# Stepwise changes to a minibinder against a DUF6916 domain-containing protein

The target is a DUF6916 domain-containing protein from an unclassified Brevundimonas.

Target sequence: MSVESPPMLLQAYHFTPFAGRQWLVDTQPKAITIQLDEVENLRGGMPGGRDPFVLIFSTPWDTLLVEGHYLMRPGQDAEAVSIHLIPTQTAPGPRRKYHAVFN

Starting binder sequence: MSQEEFIDAAFVIYEMLREGFPNYMVGMSVIDDTAYFYAKRPGSPRPFRVAVPRSVLERVVREGEERGEEVRERRYREVFERVYRELERALRAS

The two are predicted to dock like this:
Amino acid sequence: MSVESPPMLLQAYHFTPFAGRQWLVDTQPKAITIQLDEVENLRGGMPGGRDPFVLIFSTPWDTLLVEGHYLMRPGQDAEAVSIHLIPTQTAPGPRRKYHAVFN
Amino acid sequence: MSQEEFIDAAFVIYEMLREGFPNYMVGMSVIDDTAYFYAKRPGSPRPFRVAVPRSVLERVVREGEERGEEVRERRYREVFERVYRELERALRAS
């Protein structure tokens, strides 16, 4: 019986190549497009742990995703990554913003 | 009805569904003129979905503005119960 691989820690550099690009979110009835606007490195972090960072995503204003875990991919054929999206409560703008925090 | 008012109304239904399905994963999305409500068992690959068009929630808000908070609450509950029944039926059949 095969042993499952250990989970990988996602790092900021896994996402920086996709900054400014569109991602797909596996919503129903069909996937929607979300944009990765920015990969923001944070200061601090635990010794021996991951350097903290935030992904900033956005959707068109007429679209809302509630807080939750979403399967997301940087292209139709890419492997999906589970990302915890949290909508922000900032002032209205042209797009709705979401943060994914990696500590 | 503005998009923000539509989303706020959909959020009322979403919170009621979260309370009604405490052992399931409940989600929501609003895309264009439609609110989608989701429920699934933990570990299941795909959620069940019920669509509620903007016009349904717009009527709830309008009636509340014209007839008061008690009517608004009753209309919200009616929408919630319809969505709840559809999701519950799907969850039981799977």

All complex structures here are predictions, and the effects on binding are computed from them rather than measured.

## Helix 1 and the binder's sheet

With Glu4Asp, in helix 1 of the binder, predicted binding stays about where it is. The change shortens the side chain and keeps its negative charge. Neither design can be placed reliably on the target, so there are no contacts to compare, and the starting design remains the incumbent.

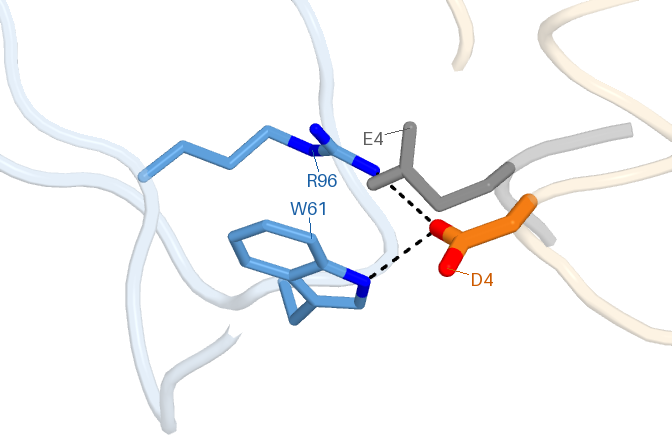
Glu4Asp is shown with target Trp61 and Arg96, the old side chain in gray, the new one in orange and target residues in blue. In every panel, a dashed line is a polar contact in that particular model; the text goes by what most predictions agree on, which may be fewer bonds.

The modelled interaction of the Arg49Val mutant is far stronger than the incumbent's. The binder now has a defined pose, in which Val49, on strand 3, rests against target Gln28. Valine favors strands, and removing a long, charged side chain may let the sheet approach the target. This mutant becomes the incumbent.

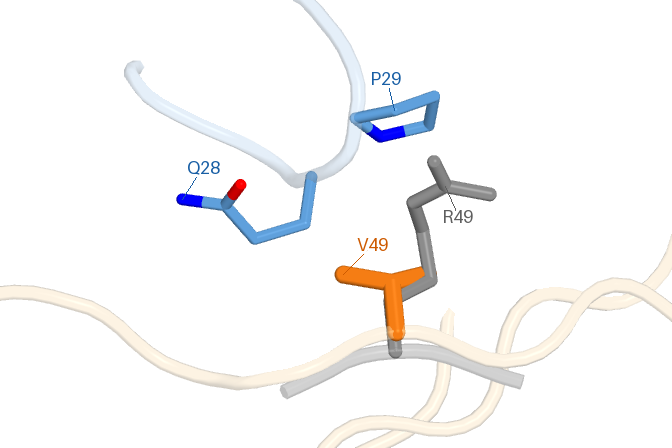
Arg49Val is shown with target Gln28 and Pro29.

If Val30Leu is made in strand 1, the incumbent is expected to remain much the better binder. Val30 forms a main-chain hydrogen bond with target Leu64, whereas the mutant has no reliable placement. Leucine offers the same backbone groups, so its extra bulk or weaker strand preference may be responsible.

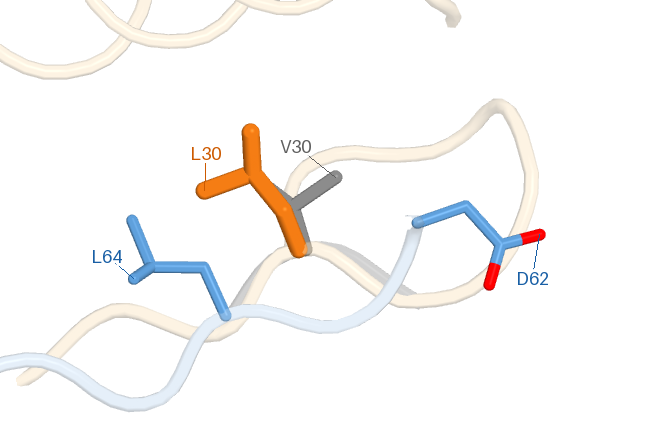
Val30Leu is shown with target Asp62 and Leu64.

For predicted binding, pairing Gln3Leu in helix 1 with Ile31Leu in strand 1 is highly detrimental. Binder Gln3 lies against target Asp62 and hydrogen-bonds to its backbone, while binder Ile31 only grazes target Ile32, Asp62 and Thr63. The mutant's pose is uncertain. A leucine side chain cannot make the glutamine's hydrogen bond, but either change could cause the loss.

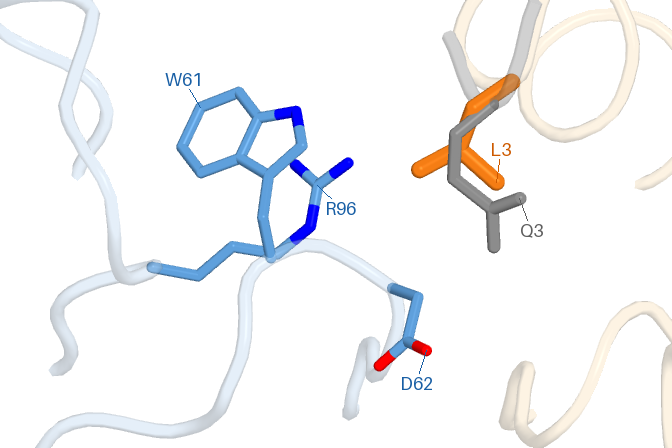
Gln3Leu is shown with target Trp61, Asp62 and Arg96.

Modelling suggests that with Phe11Leu and Tyr14Gln, both in helix 1, the binder loses much of its affinity. In the incumbent, Phe11 covers target Leu64 and Val66, and Tyr14 also meets Val66. The mutant no longer docks convincingly, perhaps because it covers this hydrophobic patch poorly without the two rings.

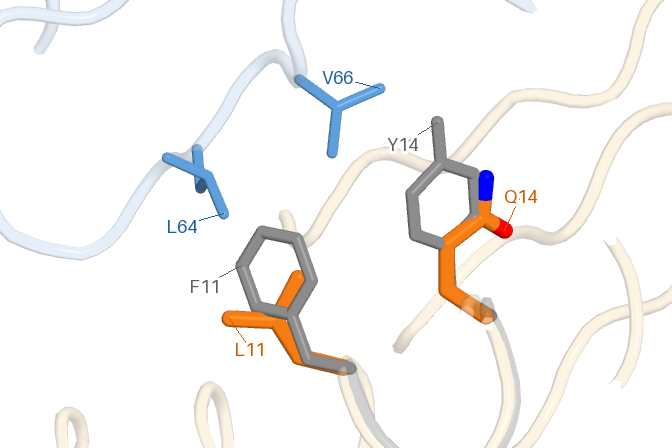
Phe11Leu and Tyr14Gln are shown with target Leu64 and Val66.

Set against the incumbent, the mutant carrying Glu4Met and Ile31Glu ranks far lower for predicted binding. Binder Glu4 packs against and hydrogen-bonds to target Trp61, and forms a salt bridge with target Arg96. The mutant has no dependable pose. Methionine gives up the charge pairing, and the new Glu31 may be repelled by target Asp62.

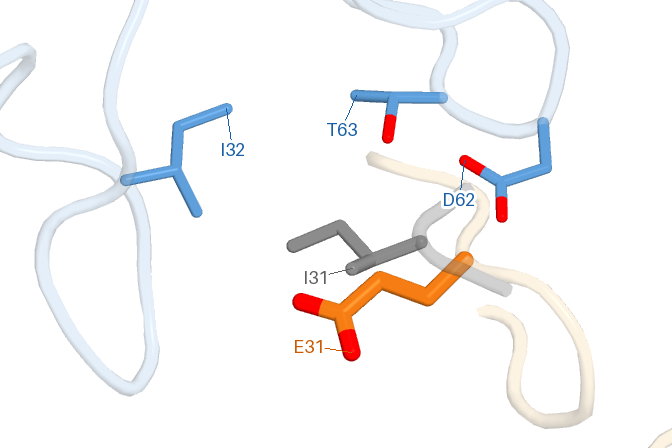
Ile31Glu, laid onto the earlier design's pose, is shown with target Ile32, Asp62 and Thr63.

## The sheet facing target Thr27 to Pro29

With Met28Ile in strand 1 and Tyr36Val in strand 2, computed binding falls sharply. Binder Met28 meets target Val66 through both packing and a main-chain hydrogen bond, and binder Tyr36 lies against target Pro29. The mutant cannot be placed with confidence. Both new residues suit strands, so lost side-chain reach is a plausible cause.

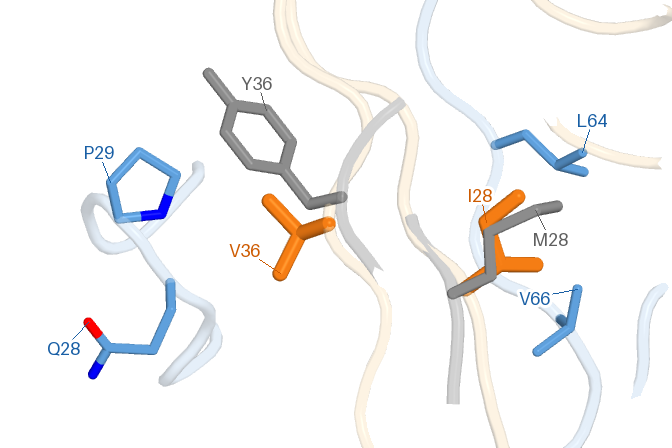
Met28Ile and Tyr36Val are shown with target Gln28, Pro29, Leu64 and Val66.

The predicted interaction of the mutant with Ser29Ile and Pro47Trp gains strength over the incumbent's. On strand 1, Ser29 only brushes the target, whereas Ile29 packs against target Thr27, Leu65 and Tyr70. In a binder loop, Pro47 rests on target Gln28, but Trp47 finds no steady partner. Binder Tyr38 gains a hydrogen bond to the Gln28 backbone, while Val49 eases away from that residue. The new nonpolar packing is a likely contributor, although neither change is tested alone. Both are carried forward.

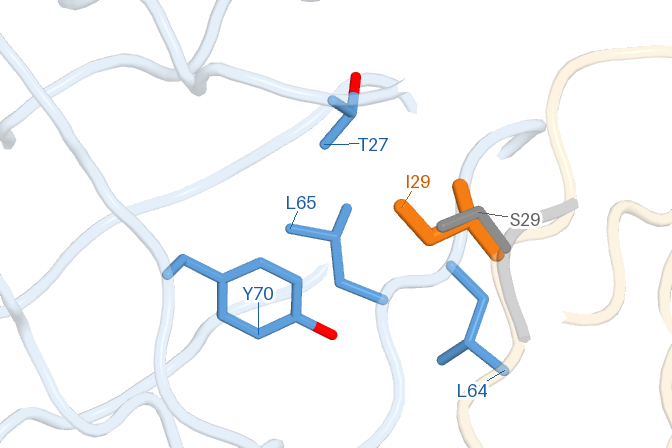
Ser29Ile is shown with target Thr27, Leu64, Leu65 and Tyr70.

## Helix 1 and strand 1 along target Trp61 to Val66

If Glu4Arg and Ile31Asn are introduced, the incumbent is predicted to be the better binder by a wide margin. The mutant lacks a settled pose. Arginine puts a positive charge where Glu4 pairs with target Arg96, and asparagine makes a lightly contacting nonpolar position polar. Either could account for the result.

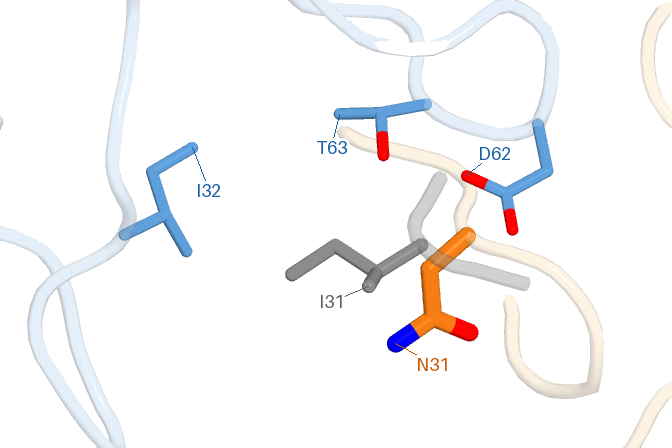
Ile31Asn, laid onto the earlier design's pose, is shown with target Ile32, Asp62 and Thr63.

As far as modelled binding goes, Glu4Trp with Val49Thr is strongly detrimental. Binder Trp4 merely skims target Trp61, with neither the glutamate's hydrogen bond nor its salt bridge. Thr49 sits more firmly against target Gln28 than Val49 does, and binder Tyr38 switches its hydrogen bond from the Gln28 backbone to target Tyr70. The lost glutamate contacts offer the simplest explanation, but the threonine may contribute.

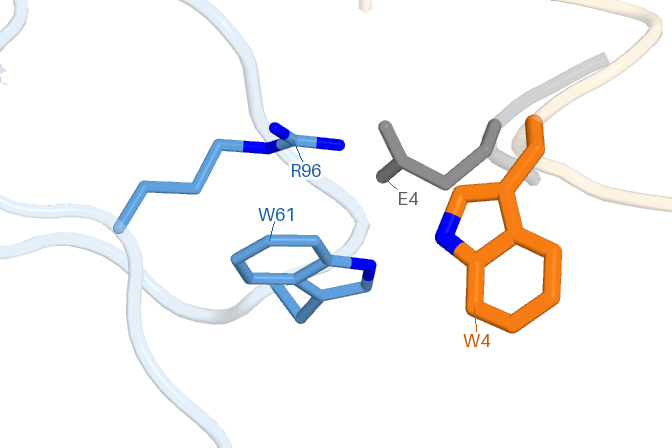
Glu4Trp is shown with target Trp61 and Arg96.

Modelling indicates that Gln3Val and Ile29Val together cost the binder a great deal of affinity. Val3 packs against target Trp61 and Asp62 but lacks the glutamine's hydrogen bond. Val29 retains target Leu65 and loses its packing with Thr27 and Tyr70. The hydrogen bonds from binder Met28 to target Val66 and from binder Tyr38 to target Gln28 also disappear. Added packing by binder Val30, Trp47 and Val49 apparently does not compensate.

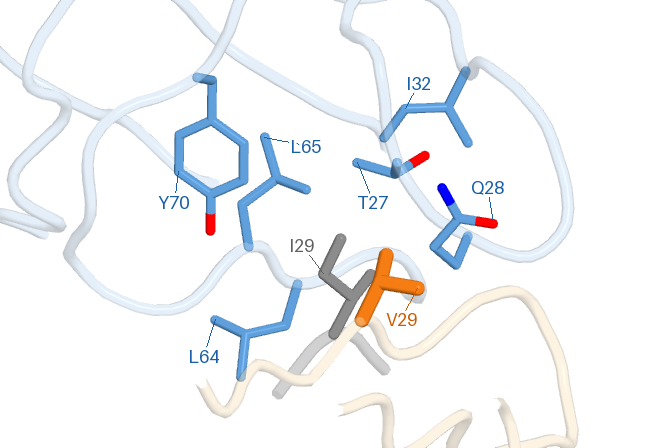
Ile29Val is shown with target Thr27, Gln28, Ile32, Leu64, Leu65 and Tyr70.

Compared with the incumbent, the mutant with Ile7Glu and Tyr14Phe ranks far lower for computed binding. In the incumbent's helix 1, Ile7 contacts target Leu64 and Tyr14 contacts target Val66. The mutant adopts a different pose, with Glu7 just reaching target Arg43 and Phe14 against target Gly44. A charge facing Leu64 may disfavor the original arrangement, though the loss of the tyrosine hydroxyl could also matter.

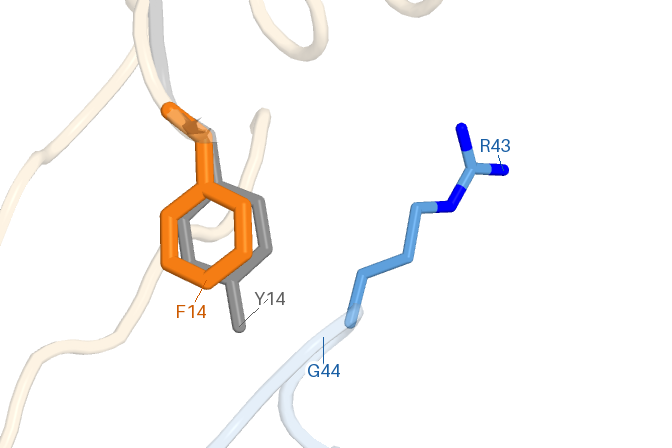
Tyr14Phe is shown with target Arg43 and Gly44, with the old binder laid onto the new pose.

With Ile31Ser alone, predicted binding drops steeply. The mutant has no clear placement, which the faint contacts of Ile31 with target Ile32, Asp62 and Thr63 do not explain. Isoleucine's branched, nonpolar shape may support strand 1, an idea consistent with the mutants carrying leucine, glutamate or asparagine here.

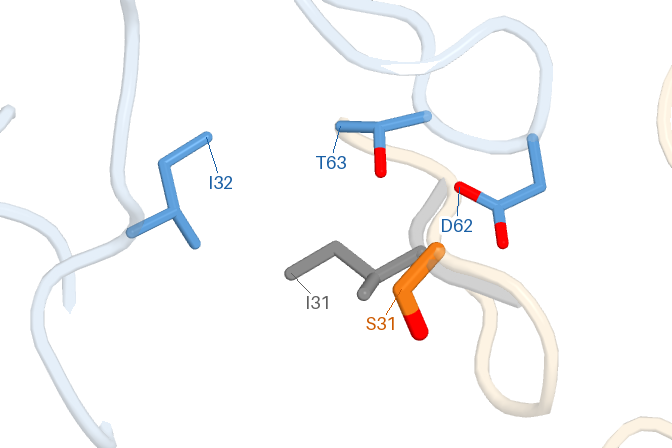
Ile31Ser is shown with target Ile32, Asp62 and Thr63.

The modelled interaction of the Tyr14Met mutant is far weaker than the incumbent's. The ring that lies against target Val66 is gone, and the pose becomes uncertain. Because methionine is also hydrophobic, the position probably depends on something more specific, such as tyrosine's flat shape or its hydroxyl.

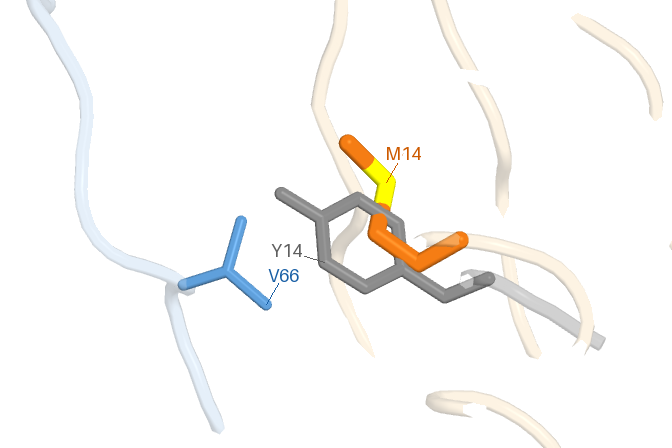
Tyr14Met is shown with target Val66.

If Glu4Arg is combined with Tyr14Lys, the incumbent is expected to bind far better than the mutant. No trustworthy pose emerges. Arginine may repel target Arg96, the glutamate's salt-bridge partner, while lysine replaces the ring on target Val66 with a flexible, charged chain. Their effects cannot be separated.

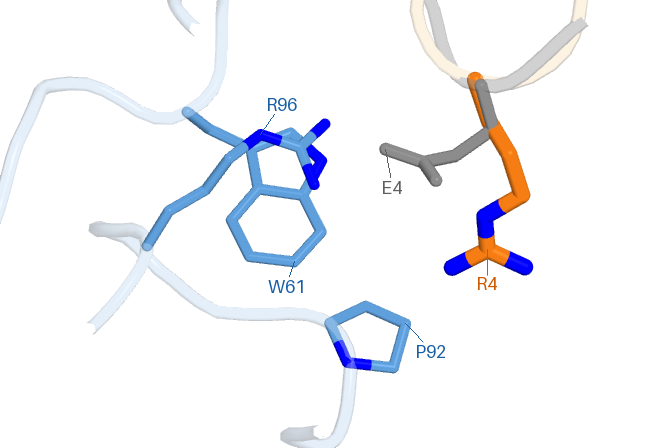
Glu4Arg, laid onto the earlier design's pose, is shown with target Trp61, Pro92 and Arg96.

## Strand 1 and the adjoining loop

For predicted binding, Gly27Ser with Asp32Gly is highly beneficial. Binder Asp32, in the loop, makes a main-chain hydrogen bond with target Asp62 but brings two negative charges close together. Gly32 keeps the bond without the charge. On strand 1, Ser27 grazes target Val66 as the glycine does, and also brushes Tyr70. Binder Val49 regains its packing against target Gln28. Relief of repulsion is the likeliest explanation, although the serine may share the credit. This mutant becomes the incumbent.

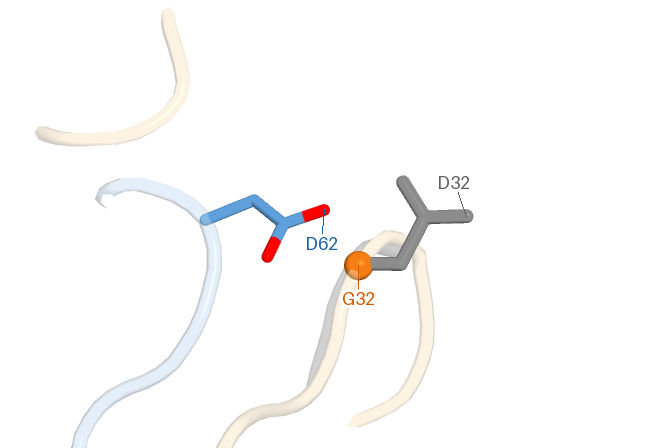
Asp32Gly is shown with target Asp62.

Modelling suggests that the binder loses affinity with Ile29Lys. In this incumbent, Ile29 packs against target Thr27, Ile32 and Leu65. Lys29 keeps Thr27 and Leu65 and adds hydrogen bonds to Thr27 and the Gln28 backbone, but no longer packs against Ile32. The new bonds probably fail to repay the lost packing and the cost of placing a charge in a largely nonpolar site. The change is not kept.

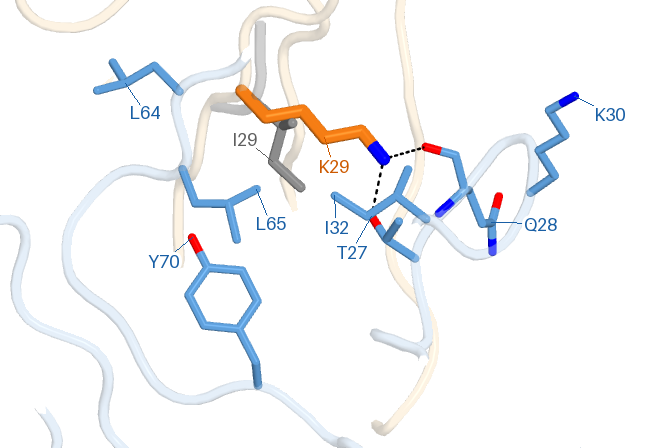
Ile29Lys is shown with target residues including Thr27, Gln28, Ile32 and Leu65.

## The whole interface

The best design carries Gly27Ser, Ser29Ile, Asp32Gly, Pro47Trp and Arg49Val. Its interface is modelled with confidence, and it is predicted to bind far better than the starting design.

Best binder sequence: MSQEEFIDAAFVIYEMLREGFPNYMVSMIVIGDTAYFYAKRPGSPRWFVVAVPRSVLERVVREGEERGEEVRERRYREVFERVYRELERALRAS

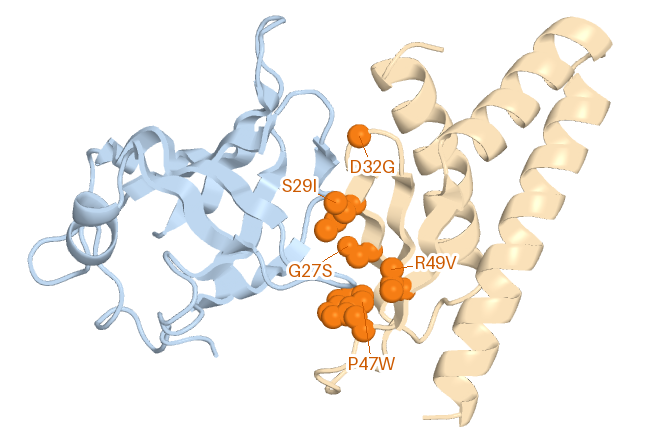
The whole complex is shown with the target in pale blue, the binder in pale orange and side chains that differ from the start as orange spheres.

The predictions favor a binder that pairs its backbone at positions 28, 30 and 32 with target Val66, Leu64 and Asp62. Along this stretch they prefer isoleucine at 29 for the patch around target Leu65, valine at 30, isoleucine at 31 and probably an uncharged residue at 32. Across the sheet, binder Tyr36, Tyr38 and a compact valine at 49 meet target Gln28 and Pro29.

On helix 1, the favored arrangement places Gln3 as a hydrogen-bond donor to the target Asp62 backbone and acidic Glu4 beside target Trp61 and Arg96. Binder Ile7, Phe11 and Tyr14 supply nonpolar cover for target Leu64 and Val66. Among these helix residues, only Tyr14 is supported by a single change.

The predictions argue against arginine at binder position 49, lysine at 29, leucine at 30, serine at 31 and methionine at 14. More tentatively, the paired changes warn against acidic residues near target Asp62, basic residues near target Arg96 and any charge over target Leu64 and Val66.